# Changing a nanobody against a tellurite resistance TerB family protein

The target is a tellurite resistance TerB family protein from Hyphomicrobiales.

Target sequence, possibly a single domain: MSALQDGLIWTMVLASAADRDLSPAEVDTMRDLVEHLPVFRGFKADRLPTVTEACATALVADGGLDKVTAFIRKTVPKRFGETAYALACDLIASEGQVRDTEIGVLDLLAELFDIDSLTCAALETAARARYAKP

Starting nanobody, numbered sequentially along the chain like the target: EVQLVESGGGLVQPGGSLRLSCAASGFTISSYFLAWFRQAPGKEREFVAESFVPVYAYYGASVVGRFTMSRDDSKNTVYLQMNSLRAEDTAVYYCAAEYFLNGDDVYDYWGQGTLVTVSS

All structures and binding effects described here are predicted by computation, and none is measured.

## F33T, E50D and Y58L

The starting nanobody is the first template. Its Phe33, in CDR1, rests against the target's Ala70, Phe71 and Lys74. In CDR2, Glu50 forms a salt bridge with target Lys74, and Tyr58 lies against target Ala3, Phe71 and Thr75.

Changing them to Thr, Asp and Leu is predicted to diminish binding severely, and the template stays. The mutant cannot be placed reliably on the target, so its contacts are unknown. Losing both aromatic rings while shortening the acid may remove too much support around target Phe71 and Lys74, but no one change can be blamed.

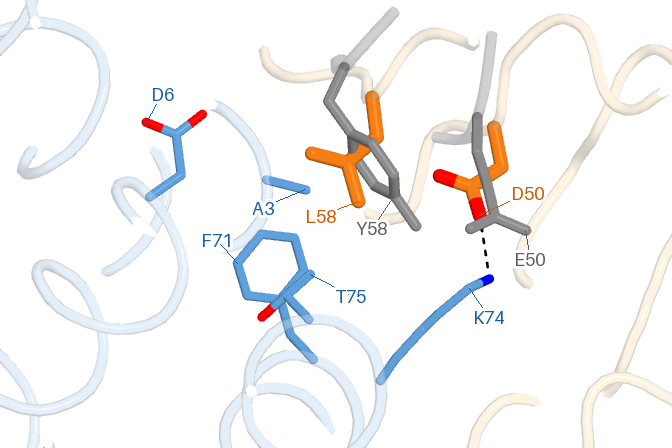
Y58L and E50D near target Ala3, Asp6, Phe71, Lys74 and Thr75, with old side chains in gray, new ones in orange and target residues in blue. Dashes in these pictures mark polar contacts in a single prediction; some don't hold up in repeat predictions, and the text doesn't count them.

## F52I

The binder's Phe52, in CDR2, leans on target Lys67. Replacing it with isoleucine is predicted to improve binding, and this mutant becomes the template.

Ile52 keeps the contact with Lys67 and also reaches target Phe71. Lysine has a long hydrocarbon stem beneath its charged tip, so it can be a good partner for a nonpolar residue. A compact, branched side chain probably fits between that stem and the target's ring more comfortably than phenylalanine does.

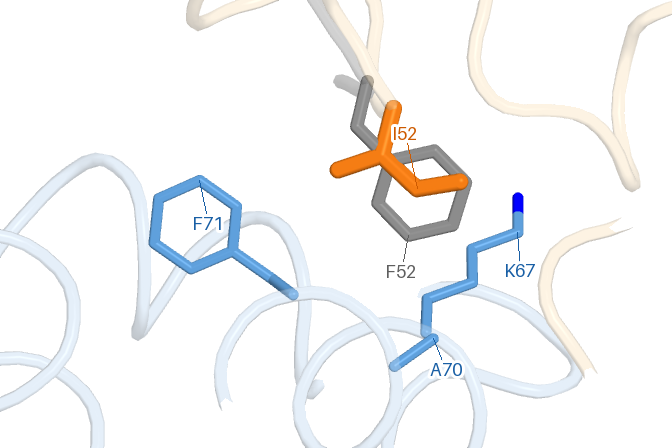
F52I beside target Lys67, Ala70 and Phe71.

## G103S

Gly103, in the binder's CDR3, only grazes target Arg73. Serine here is predicted to be tolerated, with about the same binding, and the template keeps glycine.

Ser103 makes the same glancing contact. The position seems to lie at the edge of the interface, where a small polar side chain has room but little to gain.

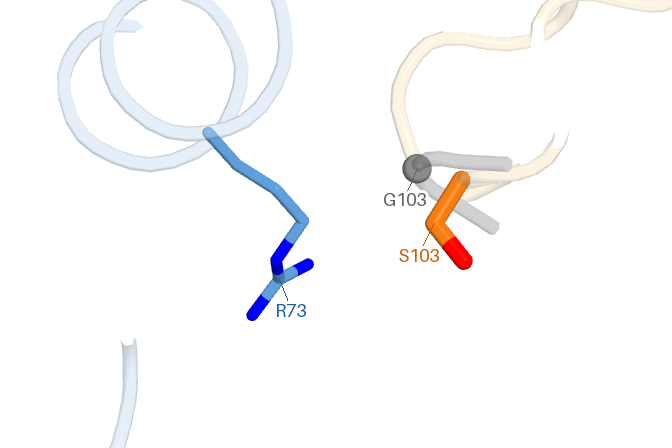
G103S next to target Arg73.

## Y107W

The binder's Tyr107, also in CDR3, hydrogen bonds to target Lys74. With tryptophan in its place, binding is predicted to weaken sharply, so the change is dropped.

Trp107 only brushes Lys74, and the binder's Phe33 loses contact with target Phe71. A tyrosine hydroxyl can accept a hydrogen bond from lysine, whereas the ring NH of tryptophan is a donor. The larger ring may also disturb its neighbors, which would account for the loss at Phe33.

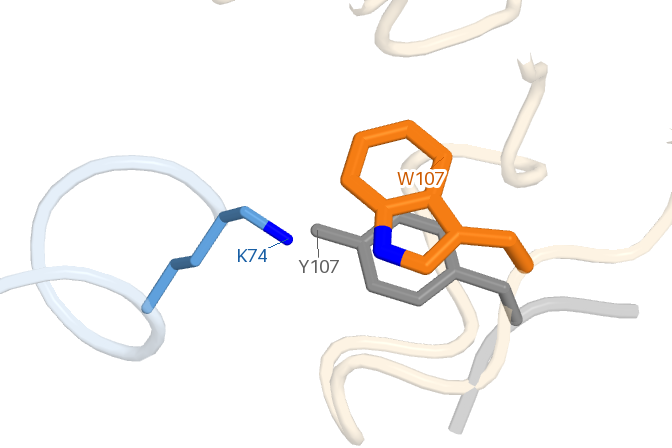
Y107W next to target Lys74.

## Y56L, Y58Q and G103R

In CDR2, the binder's Tyr56 hydrogen bonds to target Asp6 and nestles against Asp6, Trp10, Ala54 and Phe71. Tyr58 covers target Ala3, Phe71 and Thr75, while Gly103 sits at the fringe by target Arg73. The combination of Leu56, Gln58 and Arg103 is predicted to be highly damaging and is not kept.

Leu56 retains the nonpolar partners but loses Asp6, Gln58 touches only Ala3, and Arg103 brings a positive charge close to Arg73. Contacts shift elsewhere too, with the binder's Phe33 leaving target Phe71 and Val53 trading target Ala58 for Trp10. The missing hydrogen bond, reduced aromatic surface and charge repulsion could all contribute.

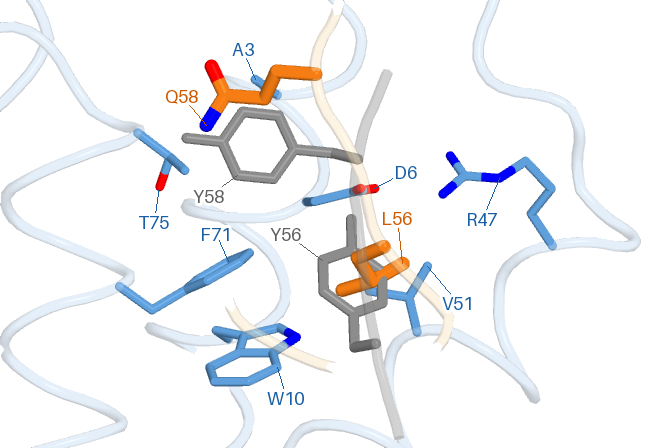
Y56L and Y58Q among target Ala3, Asp6, Trp10, Phe71 and Thr75.

## Y56F

This change removes just the hydroxyl from the binder's Tyr56, the residue that bonds to target Asp6 and touches Trp10, Ala54 and Phe71. It is predicted to impair binding, and the template retains tyrosine.

Phe56 still meets Ala54 and Phe71, but not Asp6 or Trp10. The binder's Tyr58 picks up a hydrogen bond to Asp6, yet its Ser30 loses a backbone hydrogen bond to target Lys67, and Phe33 leaves target Phe71. The hydroxyl therefore seems to help seat the ring, and perhaps the surrounding loops, in a way that a substitute bond cannot.

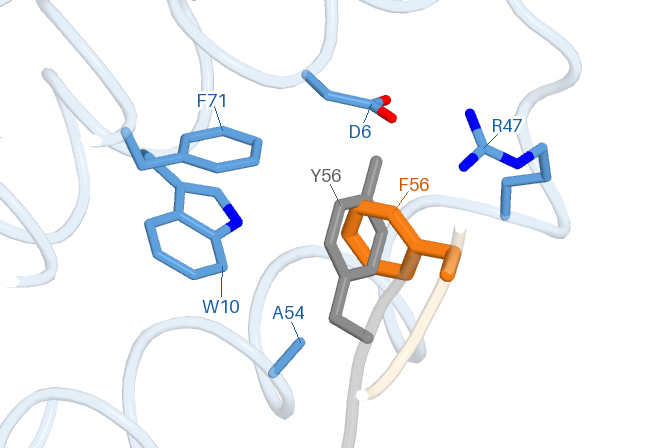
Y56F with target Asp6, Trp10, Arg47, Ala54 and Phe71.

## I52L and L101G

The template's Ile52 contacts target Lys67 and Phe71, and Leu101 in CDR3 lightly touches target Asp66. Together, leucine at 52 and glycine at 101 are predicted to boost binding. Both are carried into the new template.

Leu52 touches Lys67 but not Phe71, and Gly101 skims target Arg73, so the contacts do not explain the gain. Leucine might fit with less strain, or glycine might let CDR3 settle while removing an underused nonpolar side chain. Neither change is tested alone.

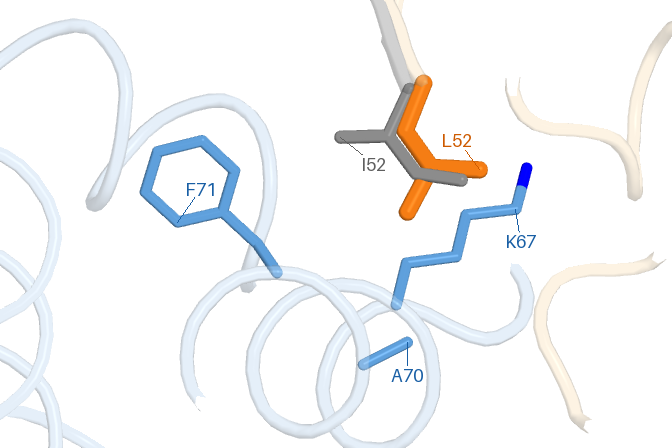
I52L beside target Lys67, Ala70 and Phe71.

## F33W and Y107F

The binder's Phe33 lies over target Ala70, Phe71 and Lys74, and its Tyr107 hydrogen bonds to that same lysine. Enlarging the first to tryptophan and trimming the second to phenylalanine is predicted to diminish binding. The template is unchanged.

Trp33 keeps Phe71 and Lys74 but misses Ala70, while Phe107 has no lasting contact with the target. The binder's Tyr58 also comes away from target Phe71 and Thr75, and Phe100 from target Lys67. The missing hydroxyl is a plausible cost, as with Y107W, although the bulkier ring at 33 may share the responsibility.

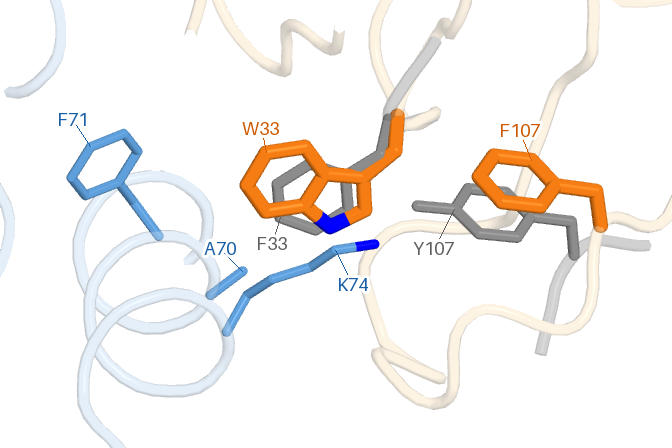
F33W and Y107F around target Ala70, Phe71 and Lys74.

## L52G and G103A

Here the binder's Leu52, which rests on target Lys67, becomes glycine, and Gly103, just within reach of target Arg73, becomes alanine. A steep drop in binding is predicted, and neither change is retained.

Ala103 makes closer contact with Arg73, but Gly52 no longer engages the target. The binder also loses the bond from Ser30 to Lys67 and the contacts of Val53 and Val55 with target Ala58 and Ala54. Since serine is tolerated at 103, the likelier cause is the emptied position 52, which may leave a gap and loosen CDR2.

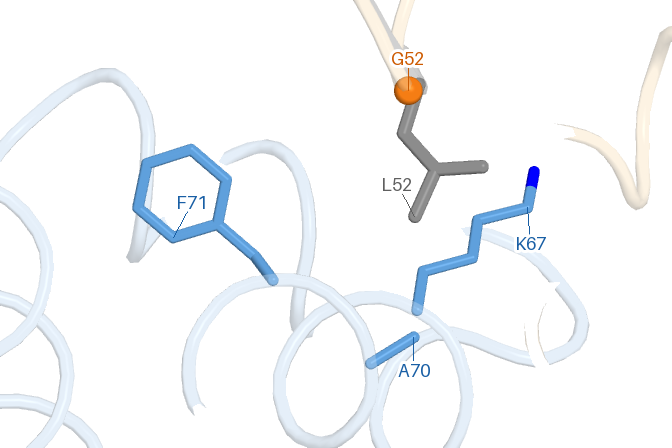
L52G beside target Lys67, Ala70 and Phe71.

## Y56V

Valine replaces the binder's Tyr56, whose hydroxyl bonds to target Asp6 and whose ring lies among Trp10, Ala54 and Phe71. This is predicted to weaken binding, so tyrosine stays.

Val56 makes only faint contact with Asp6 and Ala54. Nearby, the binder's Leu52 moves from target Lys67 to Phe71 and Lys74, and Val53 from target Ala58 to Trp10. Valine is probably too short to fill the site, and like leucine and phenylalanine it offers Asp6 no side-chain hydrogen bond.

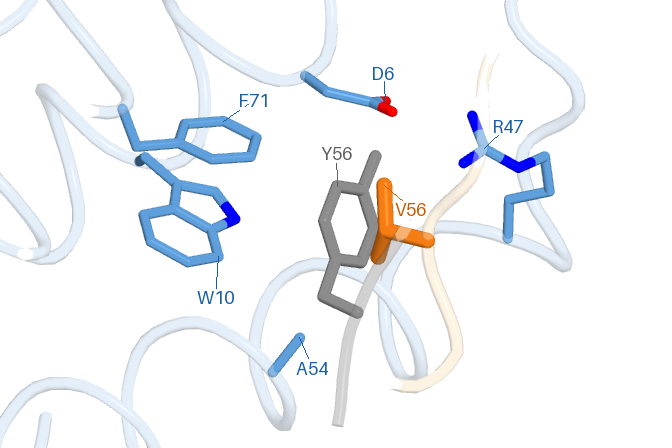
Y56V with target Asp6, Trp10, Arg47, Ala54 and Phe71.

## D105E

Asp105, in the binder's CDR3, forms a salt bridge with target Lys74. Lengthening it to glutamate is predicted to leave binding essentially as it is, and the template keeps aspartate.

Glu105 has only marginal contact with Lys74, so the bridge itself appears dispensable. The binder's Glu50 and Glu98, which also pair with this lysine in the starting design, may compensate, and the retained negative charge could still help from a distance.

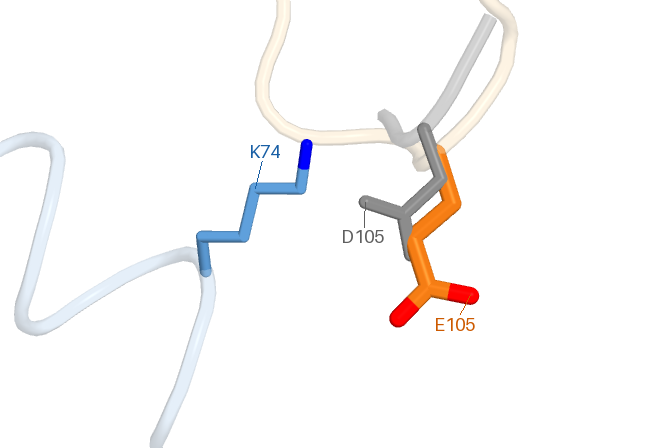
D105E next to target Lys74.

## E50K and Y58Q

The binder's Glu50 lies along target Lys74 and pairs with its charge, while Tyr58 contacts target Ala3, Phe71 and Thr75. Lysine at 50 with glutamine at 58 is predicted to impair binding drastically. The mutant is set aside.

No dependable bound arrangement emerges, so any explanation rests on the template. Reversing the charge at 50 would turn attraction to Lys74 into repulsion, and glutamine lacks the broad face of tyrosine. Their separate effects are unknown.

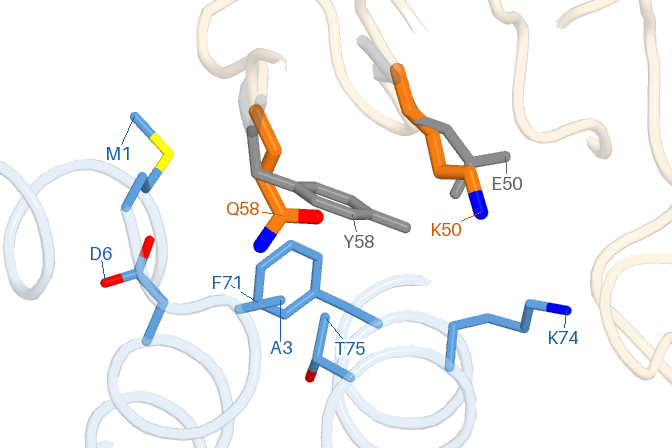
Y58Q and E50K near target Ala3, Asp6, Phe71, Lys74 and Thr75.

## Y58R

This mutant changes only the binder's Tyr58, the ring against target Ala3, Phe71 and Thr75. Arginine there is predicted to be damaging and is not adopted.

Arg58 gives up those contacts and places a positive charge near target Lys74. The binder's Leu52 gains contact with Phe71, evidently without making up the difference. Both lost packing and repulsion are likely costs, and the former would also apply to the earlier leucine and glutamine variants.

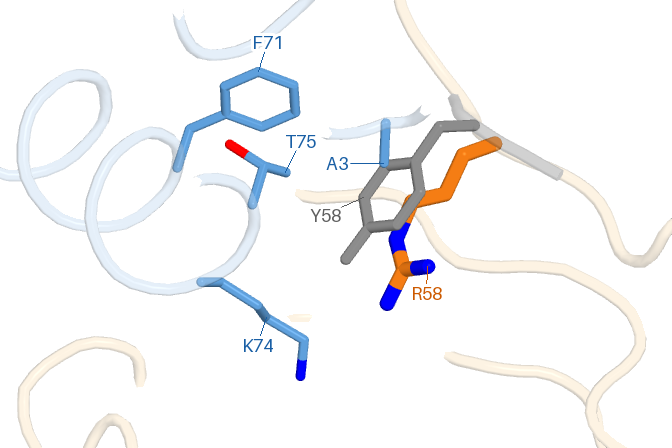
Y58R among target Ala3, Phe71, Lys74 and Thr75.

## E50D, Y59H and Y107D

The binder's Glu50 and Tyr107 hold target Lys74 through a salt bridge and a hydrogen bond, and Tyr59 in CDR2 just grazes target Met1. With Asp50, His59 and Asp107, binding is predicted to be far weaker, and the template stands.

The nanobody shifts on the target. Asp50 scarcely reaches Lys74, and neither His59 nor Asp107 holds a stable contact. The binder's Ser30 and Leu52 both let go of target Lys67, with Leu52 moving to Phe71 and Lys74. Extra negative charge is apparently not enough, perhaps because both aspartates are too short to reach the lysine well.

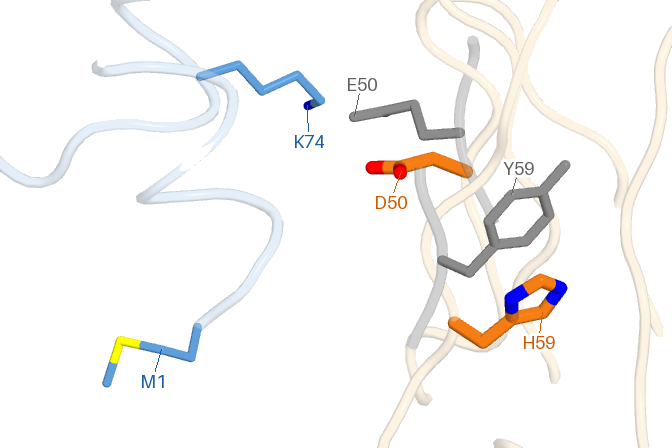
E50D and Y59H with target Met1 and Lys74.

## S30F and L52M

Ser30, in the binder's CDR1, makes a backbone hydrogen bond to target Lys67, against which Leu52 also rests. Phenylalanine at 30 and methionine at 52 are predicted to diminish binding greatly, so both are discarded.

Phe30 touches target Asp62 and Lys67 but lacks the hydrogen bond. Met52 still contacts Lys67, while the binder's Val55 leaves target Thr57. A bulky ring may displace the CDR1 backbone, or flexible methionine may fit less snugly than leucine. The pairing leaves this unresolved.

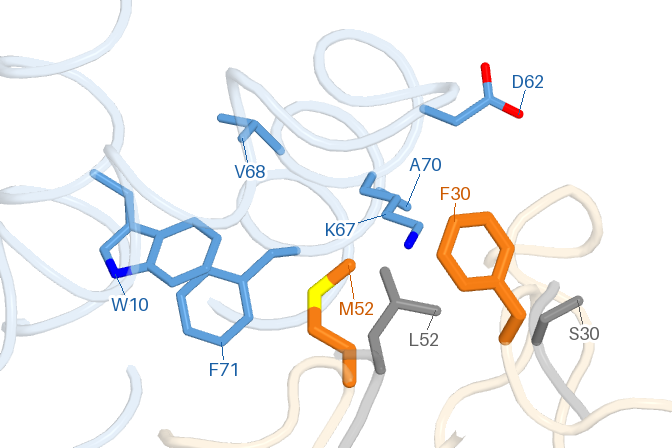
L52M and S30F near target Asp62, Lys67, Ala70 and Phe71.

## V53I, V55G and F100I

In the binder's CDR2, Val53 touches target Ala58 and Lys67, and Val55 touches target Ala54 and Thr57. In CDR3, Phe100 lies across target Asp66, Lys67 and Ala70. Changing these to Ile, Gly and Ile is predicted to strengthen binding, and all three enter the template.

Ile53 covers Ala54 and Ala58, Gly55 makes no steady contact, and Ile100 keeps the partners of Phe100. The binder's Leu52 gains target Phe71, while Tyr56 stops packing against target Asp6 but still hydrogen bonds to it. Ile53 may take over Ala54 as glycine frees the loop to adjust, though the credit belongs to the set as a whole.

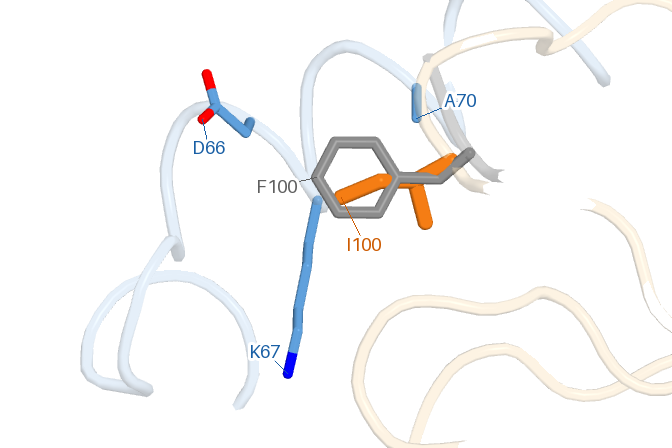
F100I against target Asp66, Lys67 and Ala70.

## The resulting design

The best design overall carries F52L, V53I, V55G, F100I and L101G. It is predicted to bind much more strongly than the starting nanobody, with a confidently modelled interface.

Final sequence: EVQLVESGGGLVQPGGSLRLSCAASGFTISSYFLAWFRQAPGKEREFVAESLIPGYAYYGASVVGRFTMSRDDSKNTVYLQMNSLRAEDTAVYYCAAEYIGNGDDVYDYWGQGTLVTVSS

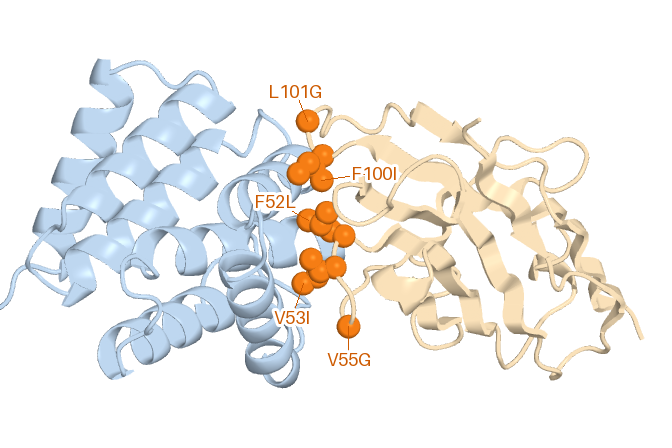
The whole final complex, with the target in pale blue, the binder in pale orange and side chains that differ from the start as orange spheres.

## What this target wants from a binder

The predictions favor a binder that surrounds Lys74 on the target's helical surface with acids and a hydroxyl: Glu50, Glu98, Asp105 and Tyr107. Position 105 also accepts glutamate, while Glu98 is never varied. They also favor aromatic rings around target Phe71, supplied by the binder's Phe33, Tyr56 and Tyr58. Tyr56 is preferred with its hydroxyl intact for target Asp6.

Along target Lys67, the favored binder has a medium, branched nonpolar residue at 52 and keeps the backbone hydrogen bond from Ser30. Isoleucine at 53 and 100 and glycine at 55 and 101 suit the models, though only in combinations.

The predictions argue against replacing Tyr56, Tyr58 or Tyr107 and against positive charge near target Lys74. Mutants with several changes also caution against shortening Glu50, emptying position 52, adding bulk at 30, resizing Phe33, or placing arginine beside target Arg73.